A phenylalanine on a loop of the target, flanked by tyrosines, gave this binding site its most distinctive feature. The target was a NADAR domain-containing protein from Micromonospora sp. CB01531, and the binder was a helical minibinder of 94 residues. All structures and outcomes described here came from computational predictions of the interface, and none was measured.

Target sequence: MVNHHKVIINSFTGEYSFLSNFYQRSFVLWGIEFPTAEHAFQAGKTLDMDERRLIAAVLTPGFAKSMGRQVLLRPYWNEFYRYEVMEEVLQAKFSDPDLLARLEATAPSLLIEGNTWGDQTWGVSRGQGHNLLGWMLMRIRDDVATG

Starting binder sequence: MTLAEKALKRKFPDEEELEKKAEKNAEAFLNDPDMTEERIRKAVEFRAAGLFFEIMMSSVDEDEEIDEEEFKELYFEEFVKAFKEVVKERKKKQ

The predicted pose of the binder on its target:
Amino acid sequence: MVNHHKVIINSFTGEYSFLSNFYQRSFVLWGIEFPTAEHAFQAGKTLDMDERRLIAAVLTPGFAKSMGRQVLLRPYWNEFYRYEVMEEVLQAKFSDPDLLARLEATAPSLLIEGNTWGDQTWGVSRGQGHNLLGWMLMRIRDDVATG
Amino acid sequence: MTLAEKALKRKFPDEEELEKKAEKNAEAFLNDPDMTEERIRKAVEFRAAGLFFEIMMSSVDEDEEIDEEEFKELYFEEFVKAFKEVVKERKKKQ
């Protein structure tokens, strides 16, 4: 459980920056090459492939986030699709064998996306949050389906 | 009452938030032809995991571990109860 992890990684910076959605490592999802997981997540807010390609083309994940606030948002985004999209994005990012090996090497540490910008859905900010990014990363790392 | 049952009641003392989530999910199930019970189940699991983590982060008074799988199952059962009630009510109006 959370309180029984021997080591806690609570900042996705430095040697752990590869865990951040802002990490610069491209991958293909939906037939589009995305520079970062954040680009892909923001593009997943819309079903419009032209909007997705525009988001993939911007220089920084911060610009991608800004563009993501402007797309034609797919229905039920907050209720369903953001979870599926984040899972798809992370699965695609960590299909890279080098990144997957680095992720696996963090076991059995607890992964917490600690942040100062107030994201309490995907991470923890000011001691509170659901840490869904960390949870999904640990599920990929620990691959519950392997026997 | 198990520790997981107590934790769930503490987070949703009047169950209003759970019912609001169930209502939105029922609406999606009825109106989105691509939405299935399995996709809803998966989304609910993510929410339960997030809630569990938040409770564990704030549980300074808990001397014993809360069983994560039990908590997620209980959350899912309460969600399904509310979800089915909303679906039933919506079908009666049609």

That phenylalanine was the target's Phe80, which lay in an aromatic patch with Tyr76, Tyr81 and Tyr83. The binder's second helix, the following loop and the start of its third helix gathered around this patch. The third helix then ran past the target's Trp135 and Met136 to loops carrying Ile112, Val124 and His130. Each mutant was built on the best design so far, called the current lead, and compared with it.

## Mutant A43V

Against the starting design, A43V likely won on binding. The binder's Ala43, in the third helix, had touched only the target's Phe80, whereas valine reached Tyr83 as well. Its extra methyl groups probably filled space between the two rings. Elsewhere, the binder's Asn25 traded its contact with Phe80 for a hydrogen bond to the backbone of the target's Glu79. This mutant became the current lead.

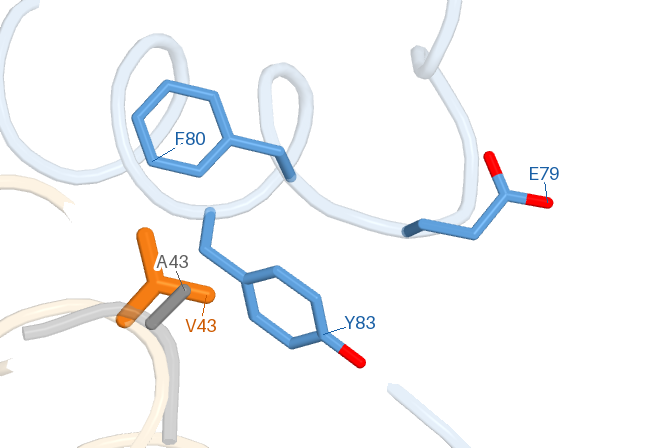
A43V near the target's Glu79, Phe80 and Tyr83, with the old side chain in gray, the new one in orange and target residues in blue. Here and below, any dashes link polar atoms that lie close in one sampled model; a bond that most other predictions lack is treated as absent in the text.

## Mutant I40L+F46Y+G50L+E54D

Bearing I40L+F46Y+G50L+E54D, the binder was predicted to bind far less strongly. No reliable bound arrangement emerged, so the new contacts could not be read. All four positions lay in the third helix. In the lead, Ile40 met the target's Phe80, Phe46 lay against Tyr83, Glu87, Trp135 and Met136, and Glu54 hydrogen-bonded to His130. Gly50 just grazed the target's His130 and Leu132, so leucine may have lacked room there, but no mutation could be blamed individually. The lead was unchanged.

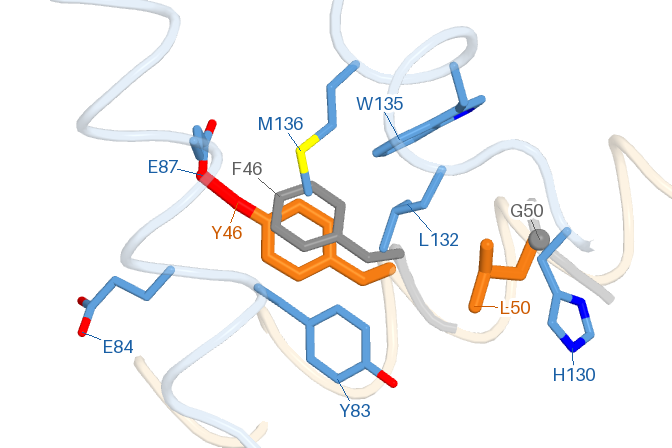
F46Y and G50L with the target's Tyr83, Glu84, Glu87, His130, Leu132, Trp135 and Met136.

## Mutant R39L

Relative to the current lead, R39L made a poorer predicted binder. Arg39, early in the third helix, had rested against the target's Phe80 and formed a salt bridge with Glu84. Leucine touched Tyr81 and Glu84 but could not pair with the acid's charge. The binder's Lys42 took up a salt bridge to Glu84, while hydrogen bonds from Asn25 and Asn31 disappeared. Arginine probably suited this spot because it offered both a long aliphatic stem and a positive tip, and it was retained.

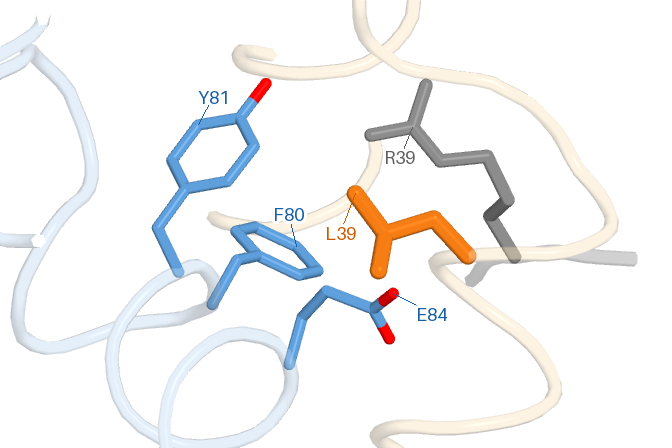
R39L beside the target's Phe80, Tyr81 and Glu84.

## Mutant M35I

Checked in silico, M35I looked like a binding upgrade. In the loop between the binder's second and third helices, methionine and isoleucine both nestled against the target's Phe80 and Tyr81. The contacts did not explain the gain, since the only other change was that the binder's Glu27 eased away from Tyr76. A branched, less flexible side chain may simply have fitted the rings better. M35I joined A43V in the lead.

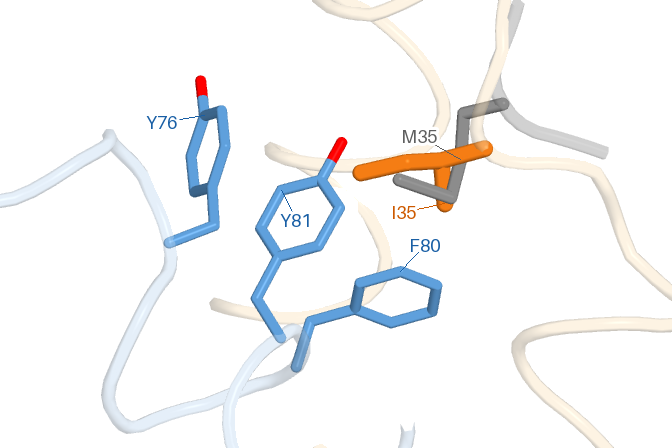
M35I among the target's Tyr76, Phe80 and Tyr81.

## Mutant S58E

Against the current lead, S58E likely tied on binding. Ser58, late in the third helix, had no persistent partner, and glutamate only brushed the target's Gln128. So light a touch at the rim apparently added nothing, and serine stayed.

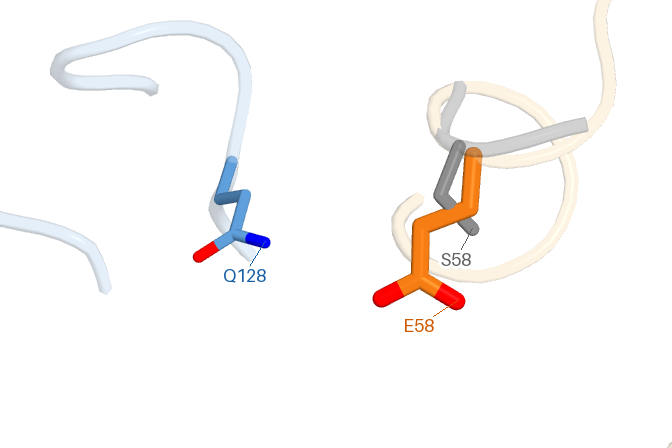
S58E near the target's Gln128.

## Mutant A28G

With A28G, the binder was expected to hold the target less strongly. Ala28, in the second helix, had set its methyl group against the target's Tyr76, which glycine hardly reached. The binder's Asn25 also lost its hydrogen bond to the Glu79 backbone, and Ile40 left Phe80, although Leu51 and Phe53 gained contact with His130. Glycine removes nonpolar surface and tends to destabilize helices, and either effect could have loosened the fit around the aromatic patch. Alanine was kept.

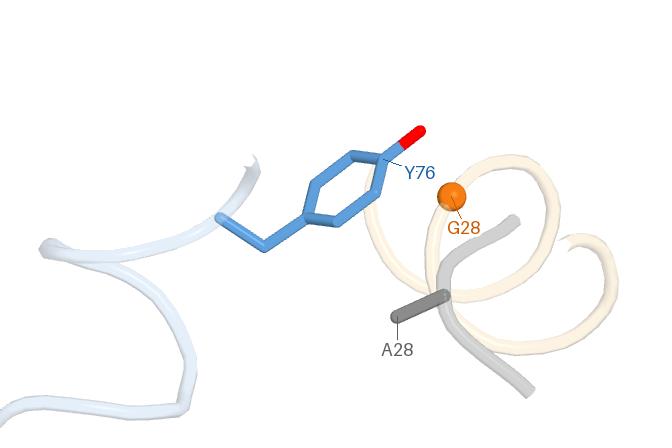
A28G opposite the target's Tyr76.

## Mutant E62Q

Compared with the current lead, E62Q gave an equivalent binder in the prediction. Glu62 sat in the loop after the third helix, and neither it nor glutamine made lasting contact with the target. Removing the negative charge seemed immaterial, and the lead stood.

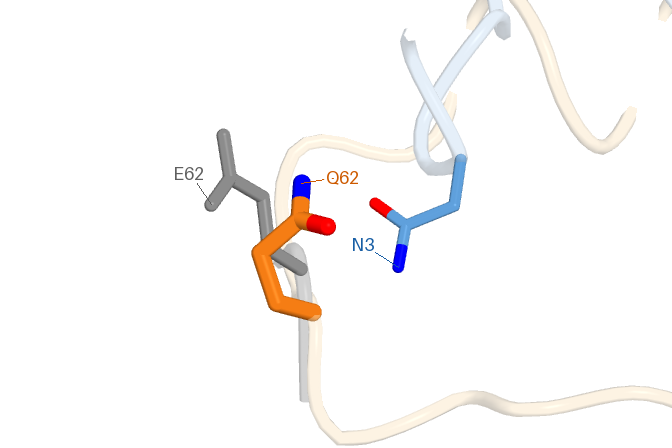
E62Q with the target's Asn3.

## Mutant E62H

Computationally, E62H looked like a wash. Histidine offered a ring that can donate or accept hydrogen bonds, but like the glutamate it replaced, it found no stable partner on the target. It was not adopted.

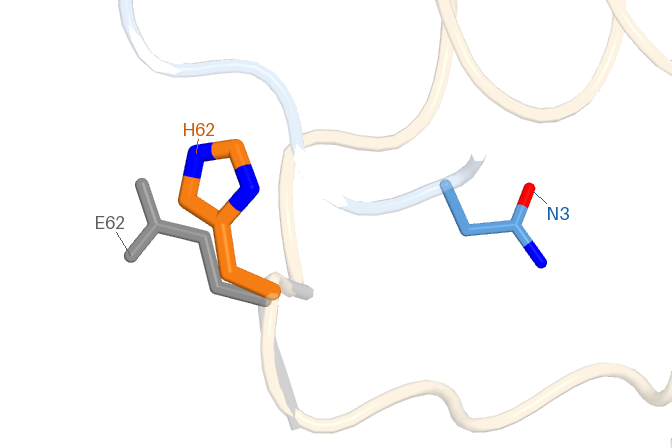
E62H with the target's Asn3.

## Mutant E62L

E62L likely drew level with the current lead on binding. A hydrophobic side chain generally helps when it can be buried, and leucine in this loop settled against no part of the target. Glutamate remained.

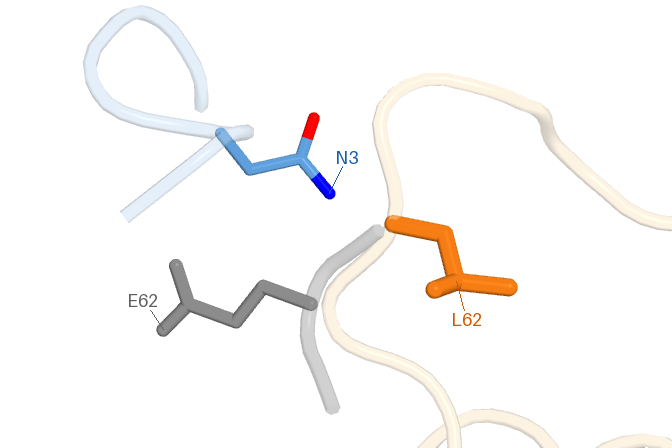
E62L with the target's Asn3.

## Mutant E62D

Carrying E62D, the binder was modelled to bind with unchanged strength. Aspartate kept the charge on a shorter side chain and likewise stayed clear of the interface. The lead did not change.

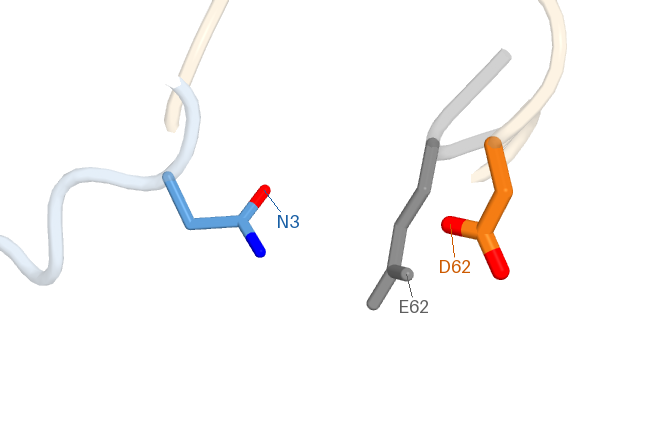
E62D with the target's Asn3.

## Mutant E62I

Relative to the current lead, E62I left predicted binding about the same. Isoleucine also failed to engage the target and was not carried forward. Amide, aromatic, acidic and aliphatic replacements had all behaved alike, as expected for a position outside the interface.

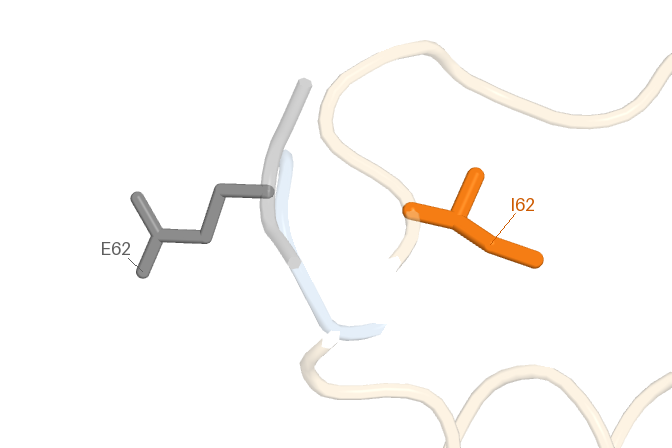
E62I, with the earlier binder overlaid on the new pose and no target residue near enough to draw.

## Mutant A28T+L51F+E54I+E62D

Evaluated in silico, A28T+L51F+E54I+E62D looked like a downgrade. Thr28 kept alanine's contact with the target's Tyr76, and Asp62 only skimmed His4. In the third helix, Phe51 leaned on the target's His130 more fully than leucine had. Ile54 still lay against Gly129 and His130 but could not make glutamate's hydrogen bond to the histidine.

Losing that bond was a plausible cause, though threonine's modest helix propensity or phenylalanine's bulk could also have mattered. Only E62D had been tried alone, with no evident effect. The combination was dropped.

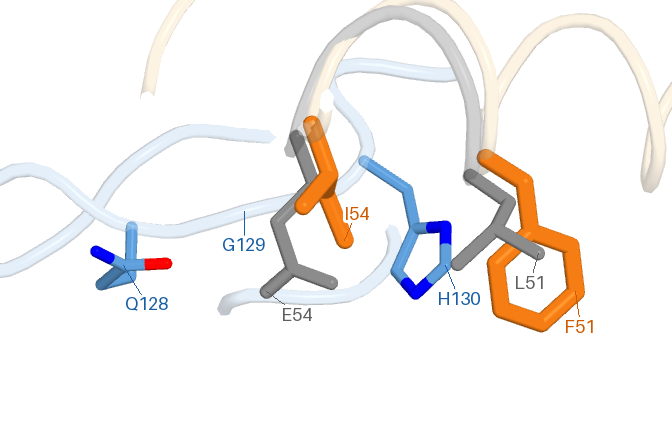
E54I and L51F beside the target's Gln128, Gly129 and His130.

## Mutant E27R

Against the current lead, E27R likely made no difference to binding. From the second helix, glutamate and arginine each made only glancing contact with the target's Tyr76. The binder's Asp32 gained a contact with that ring, to no clear benefit. The charge at position 27 seemed unimportant, and glutamate stayed.

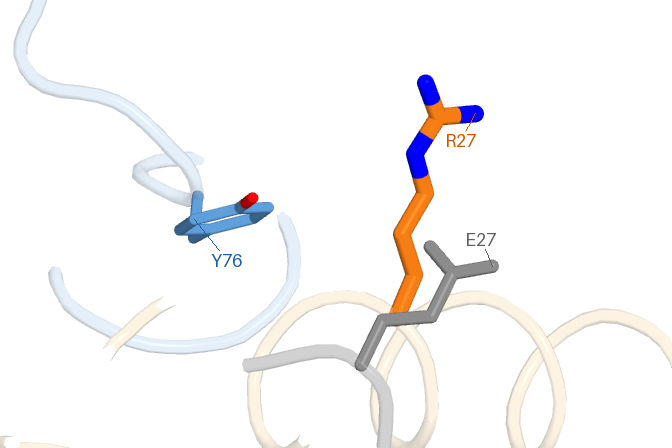
E27R near the target's Tyr76.

## Mutant F53I

Bearing F53I, the binder was predicted to bind less strongly. Phe53 had projected from the third helix against the target's Ile112, Val124 and Asn131. Isoleucine lost those partners and touched Trp135 instead, while the binder's Met57 came into contact with Ile112. The shorter, branched side chain probably could not reach as far into this largely hydrophobic recess. Phenylalanine was retained.

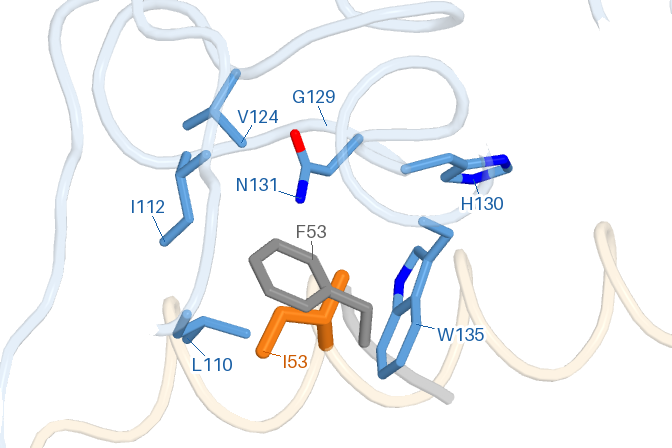
F53I with the target's Leu110, Ile112, Val124, Gly129, His130, Asn131 and Trp135.

## Mutant K42R+F46L+L51E+E78L

Relative to the current lead, K42R+F46L+L51E+E78L made a better predicted binder. In the third helix, Glu51 lay against the target's His130 and hydrogen-bonded to it, where leucine had scarcely made contact. The binder's Glu54 gained a hydrogen bond to the Gly129 backbone. Leu46 rested on Trp135 and Met136, giving up phenylalanine's contacts with Tyr83, Glu87 and Arg139. The binder's Asn31 and Asp32 also closed in on Tyr76.

Arg42 lost lysine's salt bridge to the target's Glu87 and remained near the like-charged Arg139, while Leu78, in the fourth helix, stayed away from the target. The added hydrogen bonds around His130 offered an attractive explanation, but no mutation was isolated. All four entered the lead.

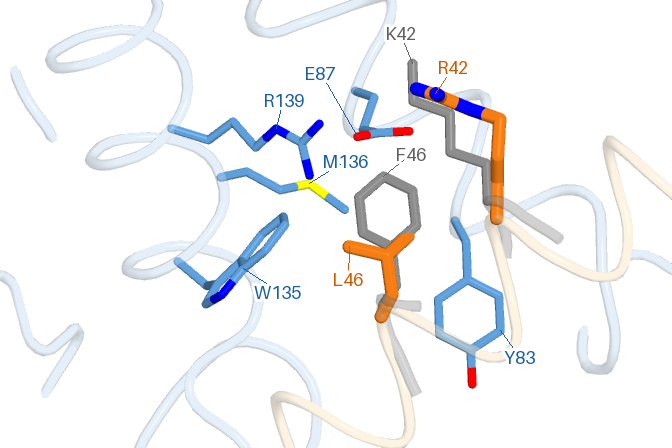
F46L and K42R with the target's Tyr83, Glu87, Trp135, Met136 and Arg139.

## Mutant E19R+R42K+V43A+E51I

Checked computationally, E19R+R42K+V43A+E51I looked like a step down in binding. Alanine at position 43 kept the target's Phe80 but lost Tyr83, and Ile51 gave up the hydrogen bond to His130, hardly reaching that ring. Lys42 moved clear of Arg139 without finding a partner, and position 19, in the second helix, had no steady contact before or after. The binder's Leu46 picked up Tyr83 and Leu132.

Since A43V had helped on its own, reversing it probably contributed, perhaps along with the lost hydrogen bond. The lead stood.

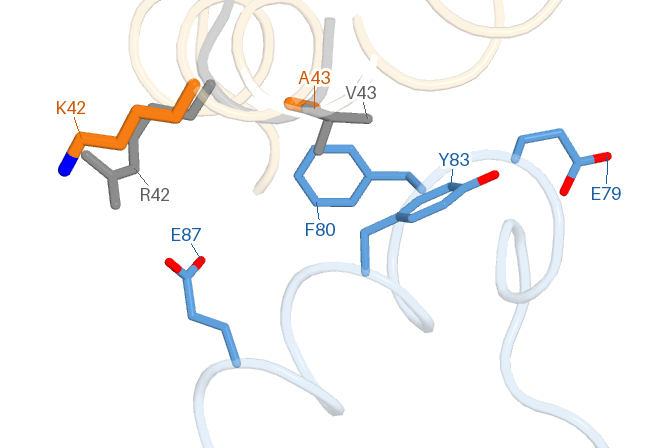
V43A and R42K with the target's Glu79, Phe80, Tyr83 and Glu87.

## Mutant I40T+L46D+F53L+E54P

Against the current lead, I40T+L46D+F53L+E54P likely tied on binding. Thr40 largely withdrew from the target's Phe80. Leu53 kept Asn131 but lost Leu110, Ile112 and Val124, although the binder's Met56 and Met57 took over Leu110 and Ile112, respectively. Pro54, a residue that usually disturbs helices, lost the hydrogen bond to the Gly129 backbone.

Asp46, meanwhile, traded Met136 for Tyr83, hydrogen-bonded to Trp135 and formed a salt bridge with Arg139, despite sitting near the target's acidic Glu87. These gains may have offset the losses, so the tie did not show that each mutation was harmless. None was carried forward.

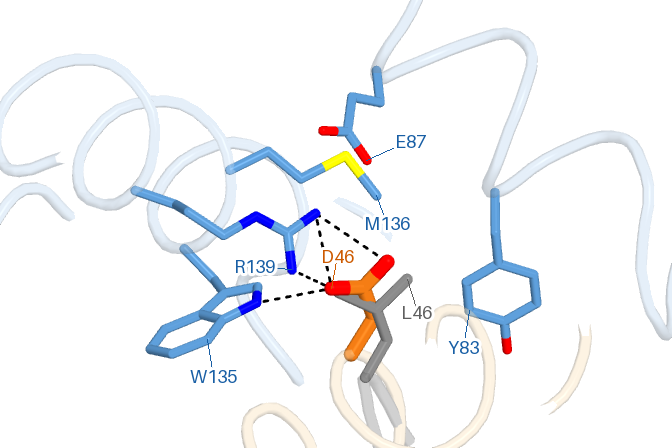
L46D among the target's Tyr83, Glu87, Trp135, Met136 and Arg139.

## Mutant F53W

With F53W, the binder was expected to bind less strongly. Tryptophan kept phenylalanine's contacts with the target's Ile112, Val124 and Asn131 but exchanged Leu110 for Trp135. That small change did not clearly explain the loss, though the larger ring may have fitted the recess awkwardly. Phenylalanine stayed.

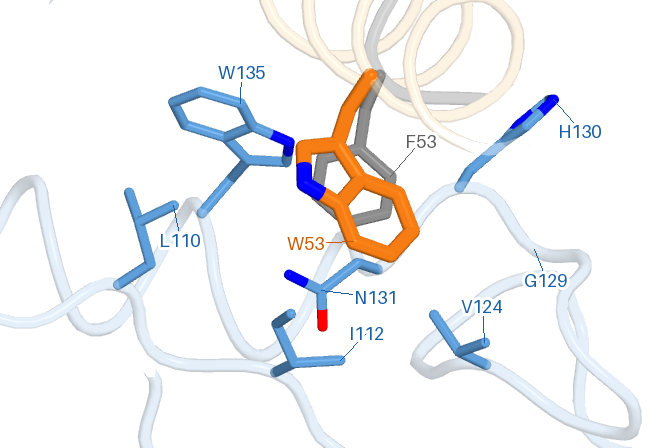
F53W with the target's Leu110, Ile112, Val124, Gly129, His130, Asn131 and Trp135.

## The resulting design

The best design overall carried M35I+K42R+A43V+F46L+L51E+E78L. It was predicted to bind far better than the starting design, and its interface was modelled with confidence.

Final binder sequence: MTLAEKALKRKFPDEEELEKKAEKNAEAFLNDPDITEERIRRVVELRAAGEFFEIMMSSVDEDEEIDEEEFKELYFELFVKAFKEVVKERKKKQ

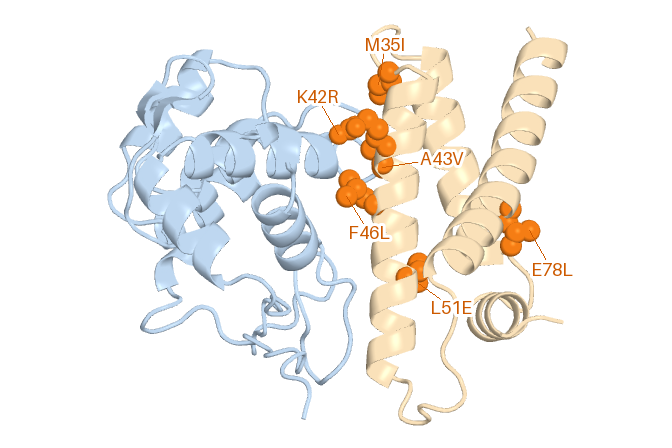
The whole final complex, with the target in pale blue, the binder in pale orange and side chains that differ from the start as orange spheres.

## What the target wanted from a binder

Around the target's Tyr76, Phe80, Tyr81 and Tyr83, the predictions favored compact nonpolar side chains: isoleucine at binder position 35, valine at 43 and alanine at 28, with Ile40 also covering Phe80. Polar contacts bordered this patch. Arginine at 39, paired with the target's Glu84, was preferred to leucine, and the binder's Asn25, Asn31, Asp32 and Arg47 supplied hydrogen bonds.

Farther along the third helix, the predictions favored phenylalanine at 53 against the target's Leu110, Ile112, Val124 and Asn131. The best design placed leucine at 46 against Trp135 and Met136, and glutamates at 51 and 54 hydrogen-bonded to His130 and the Gly129 backbone. Those three choices were tested only in combinations, and aspartate at 46 hinted at a polar alternative.

The predictions argued against glycine at 28, leucine at 39, alanine at 43, and isoleucine or tryptophan at 53. Less firmly, they discouraged replacing the glutamates near His130 with isoleucine or adding bulk at Gly50. The mutations tried at binder positions 27, 58 and 62 offered no predicted gain.